# Nanobody edits against the regulatory protein RecX

The target was the regulatory protein RecX from Pasteurellaceae.

Target sequence: MSGKNWQSDRRFTENYLHYRSQKGYGLNRIKQELFQLKGISSEIVEDVLAEMDIDWFEIAHSVLRKKFPHYAQEQDFKMKQKIWRYMLSHGFQSEEFADLVGSGENEFY

Starting nanobody, numbered sequentially along the chain: QVQLVESGGGLVQAGGSLRLSCAASGFTVRDEVMYWYRQAPGKEREWVAAIFPGGGSTEYADSVKGRFTISRDNAKNTVYLQMNSLKPEDTAVYYCYVRRDDSYWGQGTQVTVSA

Predicted starting complex, target first:
Amino acid sequence: MSGKNWQSDRRFTENYLHYRSQKGYGLNRIKQELFQLKGISSEIVEDVLAEMDIDWFEIAHSVLRKKFPHYAQEQDFKMKQKIWRYMLSHGFQSEEFADLVGSGENEFY
Amino acid sequence: QVQLVESGGGLVQAGGSLRLSCAASGFTVRDEVMYWYRQAPGKEREWVAAIFPGGGSTEYADSVKGRFTISRDNAKNTVYLQMNSLKPEDTAVYYCYVRRDDSYWGQGTQVTVSA
């Protein structure tokens, strides 16, 4: 809303991206949170992110290791679906974790 | 369980000061971004201030910059909002807020600023 505080919104966004990514949340969720918290648009988030060096793949992998330590040996389809739902609800994109888990969402086409 | 309990609200004349407290339990305030929001009658809830973990950088809504200060006491697990130079426009219910896995709100404390 306040255009004259655009630099303040960028600073908030940068700090928030760092904070939430290190807590194990993916970009999709962080964008939703920033909009809900301060009305910060996805365009501003992408502009700020372009100046940052966040490895979303590494964050997703770290979350998998911590929350689902046996994910790499998991063969139960219901458990894979649970992992997929968790990762998507925490804001990660499928590209960031699918190779590590395999098909957890039924890939219906 | 996460709980947030605000206190310190009341009636004050314009130009006066109040200090709000938010006692937190079920998590450590040092590790989270902590927020104050407010809601005036007939208006949507609006963000007022935030304090980040680490060095504790702070951010404020334009309408309160220079007048309000957010702080925390990690030993007491408590967040404060020092409100100076209060205006009738600051009249609202003030809420403490944290976003962890989910959103958690306190019950709110009423601040009323008379002209």
């Amino acid at each position: 809303m306040s255009g004259k505080n655009w630099q303040s919104d960028r600073r908030f966004t940068e700090n928030y991206l760092h904070y939430r990514s290190q807590k194990g949340y993916g970009l999709n969720r962080i964008k939703q949170e920033l909009f809900q918290l301060k009305g910060i648009s996805s365009e501003i988030v992408e502009d700020v992110l372009a100046e940052m060096d966040i490895d979303w793949f590494e964050i997703a992998h770290s979350v998998l290791r911590k929350k689902f330590p046996h994910y790499a040996q998991e063969q139960d389809f219901k458990m894979k679906q649970k992992i997929w739902r968790y990762m998507l609800s925490h804001g990660f994109q499928s590209e960031e974790f699918a190779d590590l888990v395999g098909s957890g969402e039924n890939e219906f086409y | 369980q996460v709980q947030l309990v605000e206190s310190g609200g009341g009636l004050v004349q314009a130009g006066g000061s109040l200090r709000l407290s938010c006692a937190a339990s079920g998590f450590t305030v040092r590790d989270e971004v902590m927020y104050w929001y407010r809601q005036a009658p007939g208006k949507e809830r609006e963000w007022v201030a935030a304090i980040f973990p680490g060095g504790g950088s702070t951010e404020y809504a334009d309408s309160v910059k220079g007048r309000f200060t957010i702080s925390r006491d990690n030993a007491k697990n408590t967040v404060y909002l020092q409100m100076n130079s209060l205006k009738p426009e600051d009249t609202a219910v003030y809420y403490c807020y944290v976003r962890r896995d989910d959103s958690y709100w306190g019950q709110g404390t009423q601040v009323t600023v008379s002209a």

All structures and binding effects described here were predicted by computation, and none was measured.

## Round 1: D31E and R99S

In the binder's CDR1, Asp31 made a backbone hydrogen bond to target Lys23. In CDR3, Arg99 formed a salt bridge with target Glu33 and hydrogen-bonded to Gln36, but lay near the like-charged Arg20 and Arg29. With D31E and R99S together, predicted affinity fell sharply. The variant could not be placed reliably on the target, and neither edit could be singled out as the cause.

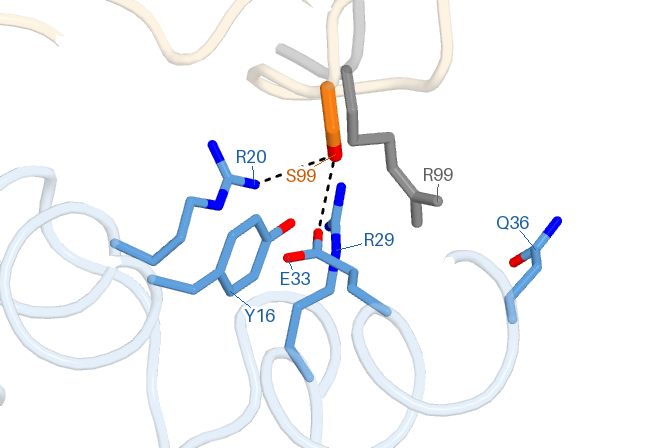
R99S near target Arg20, Arg29, Glu33 and Gln36, with the old side chain gray, the new one orange and target residues blue. Throughout, dashed lines are the polar contacts of just the one model drawn; only those that persist from model to model count as bonds in the text.

## Round 2: R99Y

R99Y alone replaced the arginine that lay against target Glu33 with an aromatic residue. The result was a large fall in predicted affinity. No dependable binding mode emerged, perhaps because a rigid ring could not fit where the flexible arginine had.

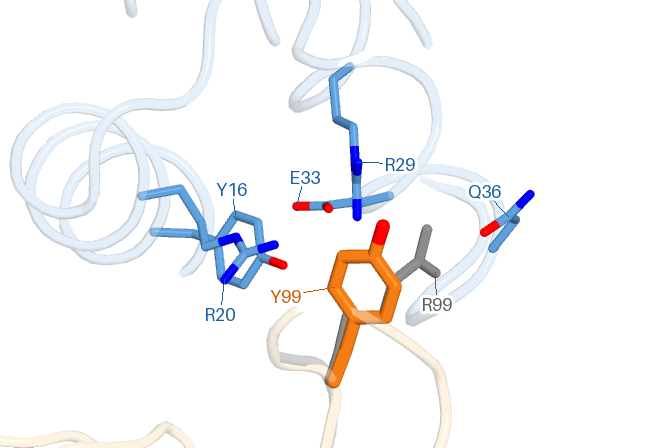
R99Y laid onto the earlier pose, with target Arg20, Arg29, Glu33 and Gln36.

## Round 3: Y97K

Binder Tyr97, at the base of CDR3, packed against target Leu37. Y97K lowered predicted affinity steeply. The geometry of the complex became uncertain, and a charged lysine was probably a poor substitute for a ring covering leucine.

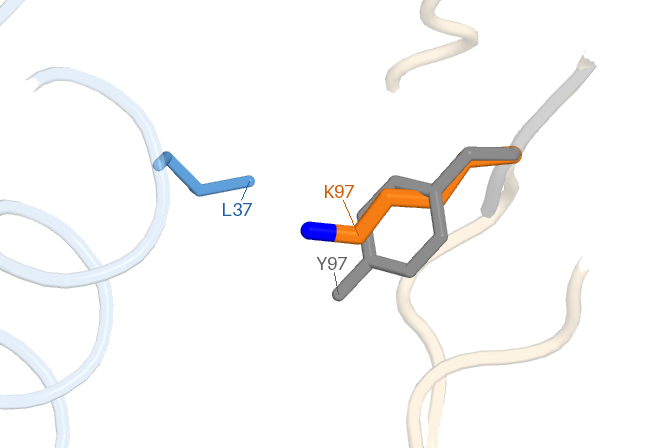
Y97K laid onto the earlier pose, beside target Leu37.

## Round 4: R99Q

R99Q put a neutral amide in place of the arginine that paired with target Glu33 near Arg20 and Arg29. Predicted affinity rose greatly, and the variant became the incumbent. Gln99 still packed against Glu33, without the salt bridge or the bond to Gln36. Relief of charge repulsion probably outweighed those losses, although the tyrosine result showed that neutrality alone was not enough.

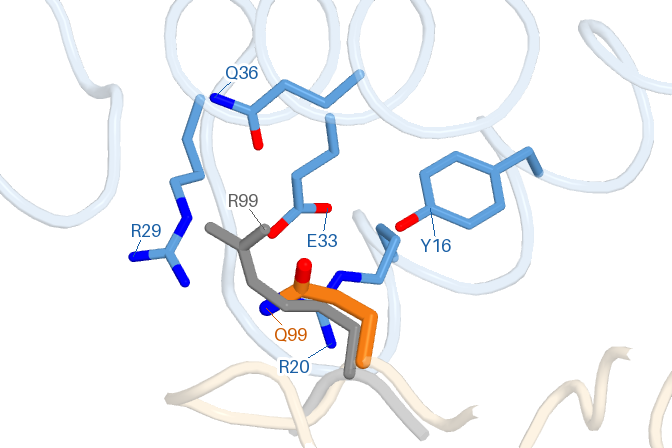
R99Q among target Tyr16, Arg20, Arg29, Glu33 and Gln36.

## Round 5: F52W

F52W enlarged a CDR2 ring that rested on target Phe12, Asn15 and Tyr16. Predicted affinity barely moved, so the incumbent stayed. Trp52 also reached Tyr19, and binder Asp62 gained a hydrogen bond to target Asn5. These gains may have been offset as binder Glu59 lost its salt bridge to Arg11 and binder Asp101 its bond to Tyr25.

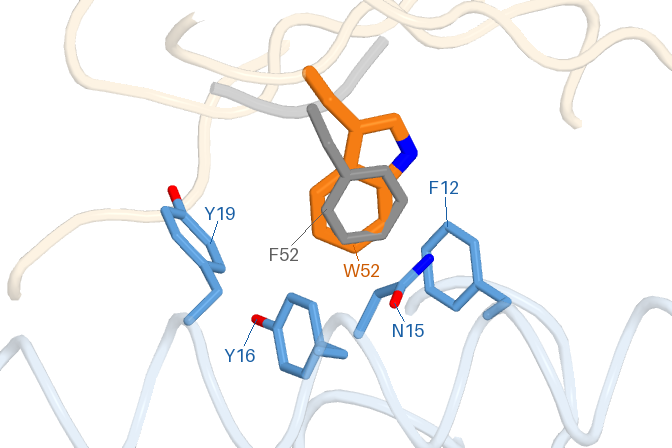
F52W with target Phe12, Asn15, Tyr16 and Tyr19.

## Round 6: V33M and Y97E

V33M lengthened a CDR1 residue that packed against target Tyr19 and bonded to it through the backbone, while Y97E put an acid in place of the ring on target Leu37. Predicted affinity fell far below the incumbent's. No reliable complex was obtained. Crowding at Tyr19, charge beside Leu37, or both could have been responsible.

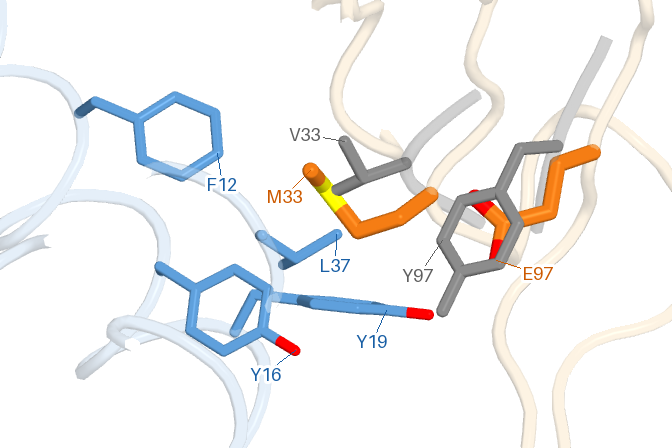
V33M and Y97E with target Phe12, Tyr16, Tyr19 and Leu37.

## Round 7: V33A and D101E

V33A shortened the binder side chain against target Tyr19. D101E lengthened a CDR3 acid that, in the starting design, had hydrogen-bonded to target Tyr25 and, through the backbone, to Arg29. The pair raised predicted affinity, and both edits entered the incumbent.

Ala33 preserved valine's contacts. Glu101 kept the Arg29 bond and reached target His90 instead of Tyr25, while binder Trp47 gained packing on Phe12 and Phe52 on Tyr19. A smaller residue 33 may have let the surfaces settle closer, but the edits were never tested separately.

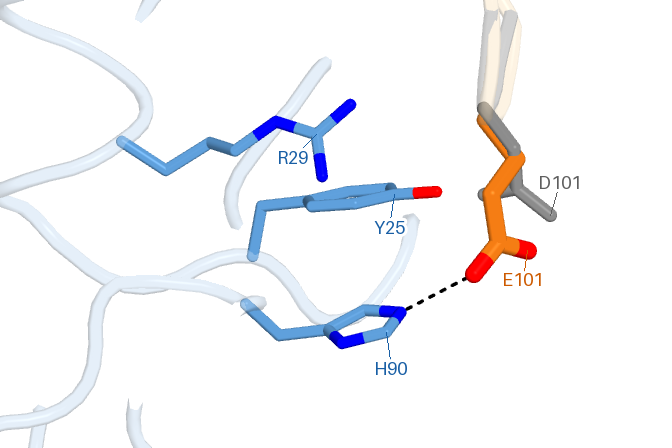
D101E with target Tyr25, Arg29 and His90.

## Round 8: A33W and R100M

A33W placed a large ring at the binder's contact with target Tyr19, and R100M changed a CDR3 residue with a backbone hydrogen bond to target Arg20. A steep fall in predicted affinity followed. The binder had no well-defined position on the target. Tryptophan may have been too bulky, though the loss of arginine could also have contributed.

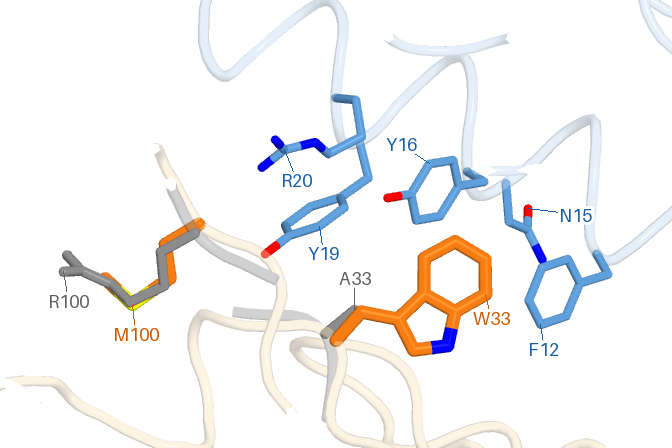
A33W and R100M with target Phe12, Asn15, Tyr16, Tyr19 and Arg20.

## Round 9: A33P

Binder Ala33 both packed against target Tyr19 and made a backbone hydrogen bond to it. With A33P, predicted affinity dropped a long way. Pro33 kept the packing but lost the bond, consistent with proline's lack of an amide hydrogen. Binder Asp31 also lost its backbone bond to Lys23, suggesting a disturbed CDR1, and a new bond from binder Glu59 to Ser8 did not compensate.

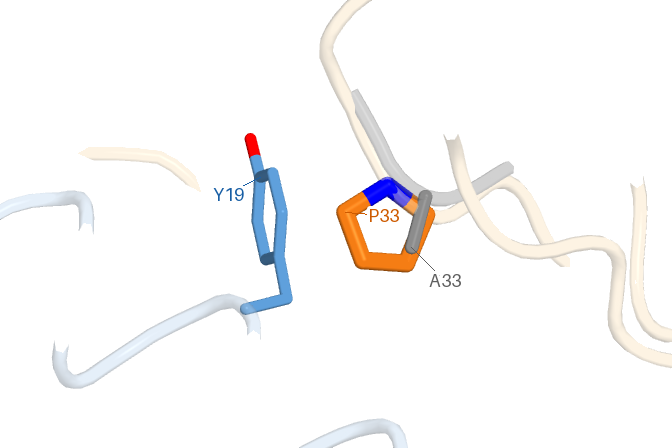
A33P beside target Tyr19.

## Round 10: A33Y

A33Y, made on its own, exchanged the binder's methyl group against target Tyr19 for a phenol side chain. Predicted affinity fell heavily. No credible pose was found, which suggested little room at this position and fitted the earlier paired edits that introduced methionine or tryptophan.

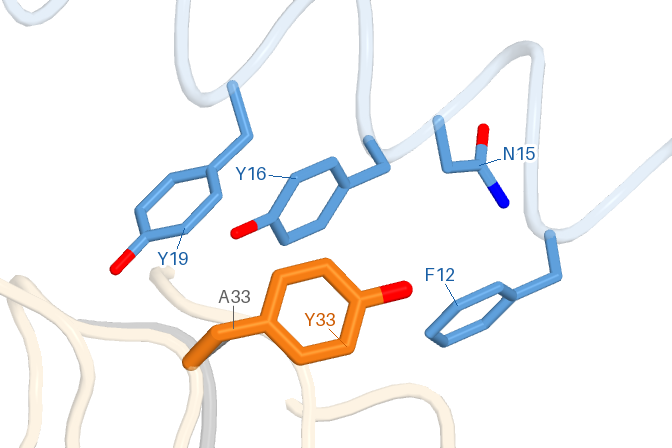
A33Y with target Phe12, Asn15, Tyr16 and Tyr19.

## Round 11: Q99I

In the incumbent, binder Gln99 packed against target Glu33 and made a backbone hydrogen bond to Arg20. Q99I brought a rise in predicted affinity and was carried forward. Ile99 retained only the packing, and binder Glu101 lost its bond to His90, so the contacts did not explain the gain. A branched hydrocarbon may have fitted better against the nonpolar stems of the surrounding side chains.

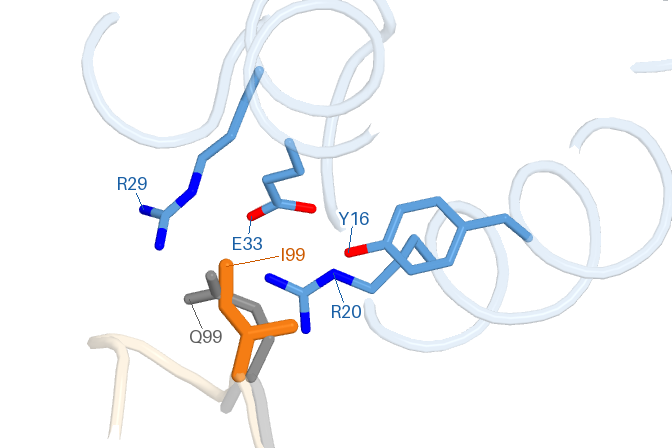
Q99I among target Tyr16, Arg20, Arg29 and Glu33.

## Round 12: I99S

I99S replaced the binder's hydrocarbon against target Glu33 with a small polar side chain. Predicted affinity fell markedly. Ser99 hydrogen-bonded to Glu33 and made backbone bonds to Tyr19 and Arg20, and binder Tyr35 gained packing on Tyr16. Filling the space at position 99 apparently mattered more than these additions, and serine may likewise have contributed to the fall in round 1.

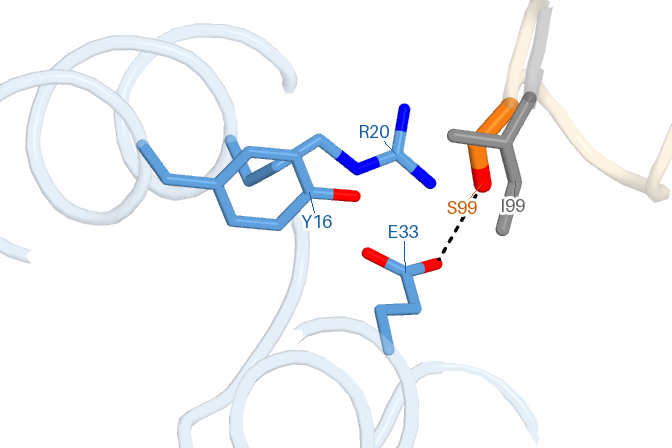
I99S with target Tyr16, Arg20 and Glu33.

## Round 13: S57A

S57A removed the hydroxyl from a CDR2 serine that hydrogen-bonded to target Asn15. Predicted affinity was essentially unchanged, and the incumbent kept its serine. Ala57 only grazed Asn15, so the bond probably contributed little, as is common when water can take a partner's place.

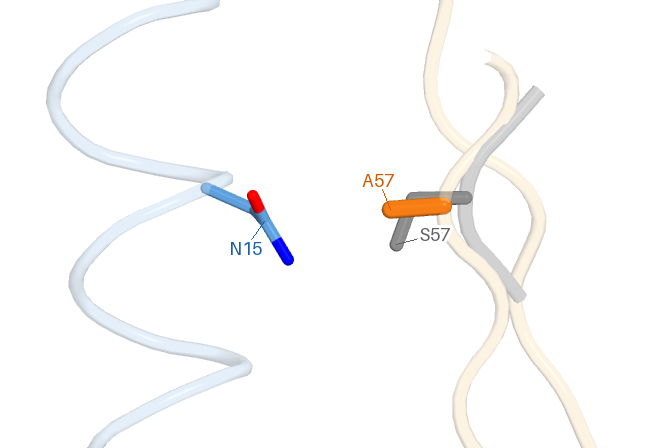
S57A beside target Asn15.

## Round 14: I99L

I99L moved the branch point of the binder side chain packed against target Glu33. The variant roughly matched the incumbent in predicted affinity and was not adopted. Leu99 kept the packing and added a backbone bond to Arg20. Size and nonpolar character seemed to count for more than exact shape.

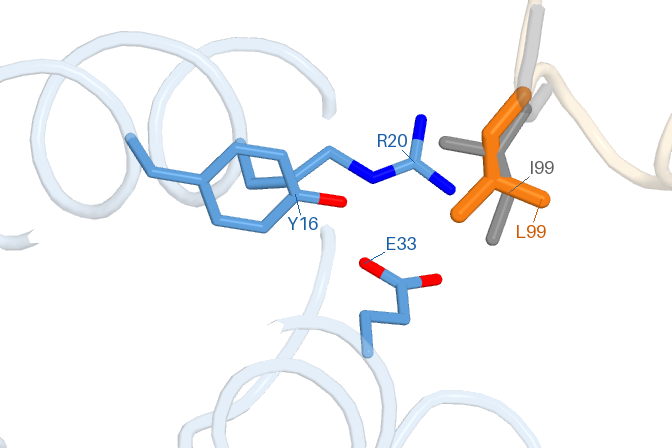
I99L with target Tyr16, Arg20 and Glu33.

## Round 15: Y35F

Binder Tyr35, in CDR1, lay against target Phe12 and Leu37. Y35F left predicted affinity about level, and the incumbent stood. Phe35 held those contacts and added Tyr16. Elsewhere in the binder, Ile99 gained a backbone bond to Tyr19 and Ser57 lost its bond to Asn15. The ring, rather than the hydroxyl, appeared to do the work.

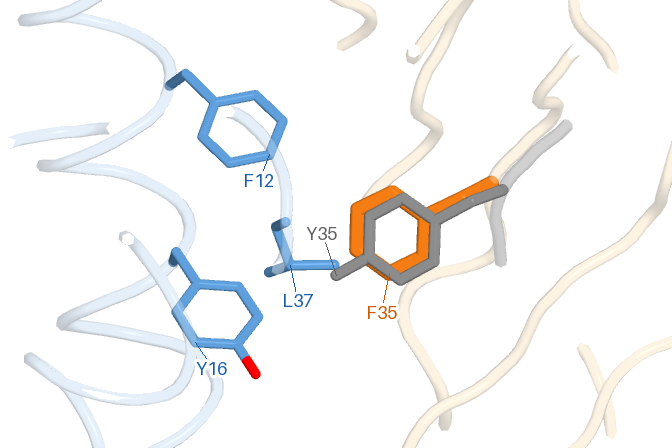
Y35F with target Phe12, Tyr16 and Leu37.

## Round 16: E59K

E59K reversed the charge of a CDR2 glutamate that packed against target Arg11 and Phe12 and formed a salt bridge with Arg11. The fall in predicted affinity was large. The complex could not be modelled with confidence, plausibly because attraction to Arg11 had become repulsion.

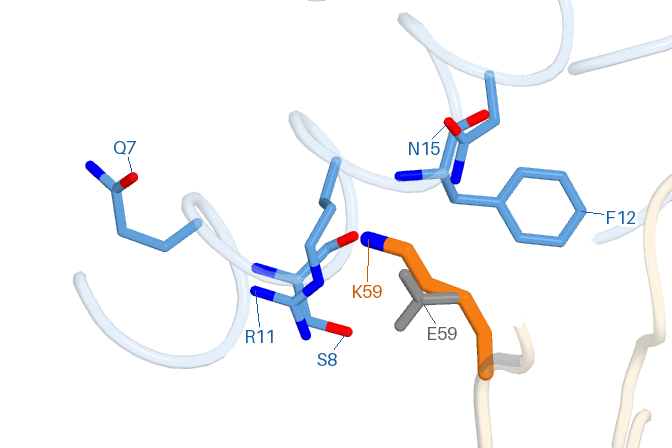
E59K laid onto the earlier pose, with target Ser8, Arg11, Phe12 and Asn15.

## Round 17: F52Y

F52Y added a hydroxyl to the binder ring that now contacted target Phe12, Asn15, Tyr16 and Tyr19. Predicted affinity fell. Tyr52 kept only Asn15 and Tyr19. Binder Glu59 traded its Arg11 salt bridge for hydrogen bonds to Asn15 and the Phe12 backbone, Tyr35 shifted from Leu37 to Tyr16, and Ser57 lost its Asn15 bond. The hydroxyl may have pushed the ring off the aromatic patch and unsettled its neighbors.

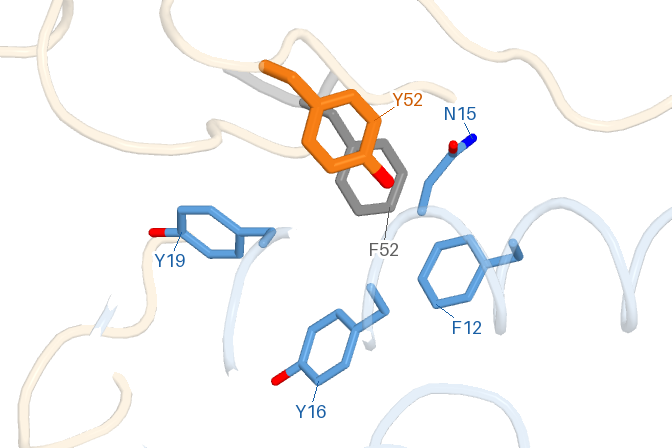
F52Y with target Phe12, Asn15, Tyr16 and Tyr19.

## Round 18: D102Q

D102Q neutralized a CDR3 aspartate that made only glancing contact with target Arg29. No appreciable change in predicted affinity resulted, and the incumbent was retained. Gln102 was just as peripheral, which probably explained why the charge mattered so little.

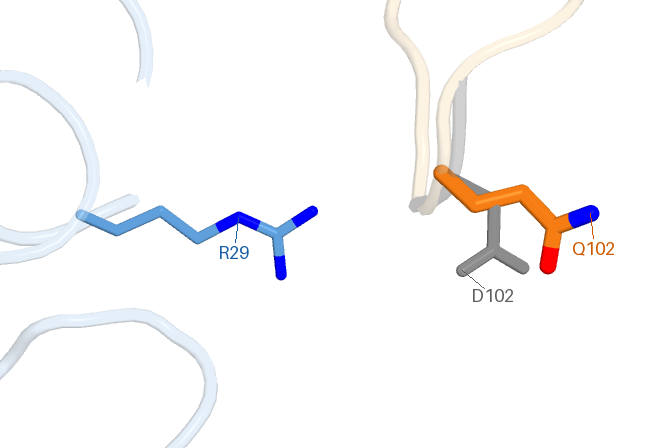
D102Q beside target Arg29.

## The best design and what RecX favors

The best design was the incumbent from round 11, carrying V33A, R99I (by way of glutamine) and D101E. Its interface was modelled with confidence, and its predicted affinity was far above that of the start.

Final sequence: QVQLVESGGGLVQAGGSLRLSCAASGFTVRDEAMYWYRQAPGKEREWVAAIFPGGGSTEYADSVKGRFTISRDNAKNTVYLQMNSLKPEDTAVYYCYVIREDSYWGQGTQVTVSA

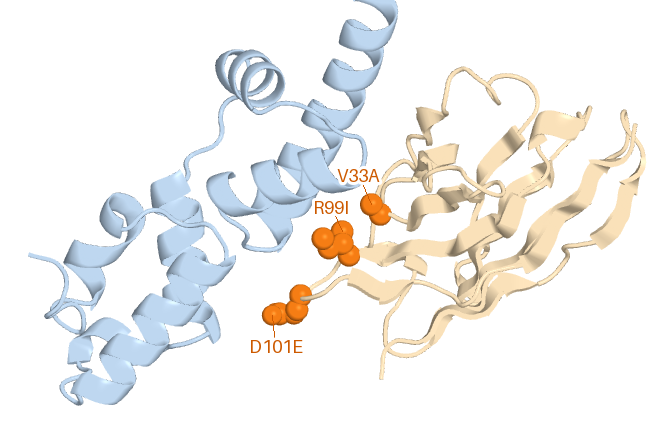
The final complex, with the target pale blue, the binder pale orange and side chains that differ from the start as orange spheres.

The predictions favored aromatic cover for the target's helical patch of Phe12, Tyr16, Tyr19 and Leu37, supplied by binder positions 35, 52 and 97 and the untested framework residues Tyr37 and Trp47. Position 35 accepted tyrosine or phenylalanine. Position 52 accepted phenylalanine or tryptophan but fared worse with tyrosine, and position 97 was best left without a charge.

Binder position 33 called for a small residue, alanine or valine, able to keep the backbone bond to target Tyr19. Proline and bulky side chains were disfavored. Position 99, against target Glu33 and near Arg20 and Arg29, did best with a medium-sized, uncharged side chain: isoleucine or leucine, followed by glutamine. Arginine, tyrosine and serine all fared much worse.

Around this core, the predictions favored keeping binder Glu59 opposite target Arg11 and avoiding a positive charge there. Binder Glu32 paired with target Lys23, and residues 31, 100 and 101 made backbone hydrogen bonds, though none of these positions was tested alone. Positions 57 and 102 tolerated the edits tried. Overall, the modelled target rewarded close fit and compatible charge more consistently than added hydrogen bonds.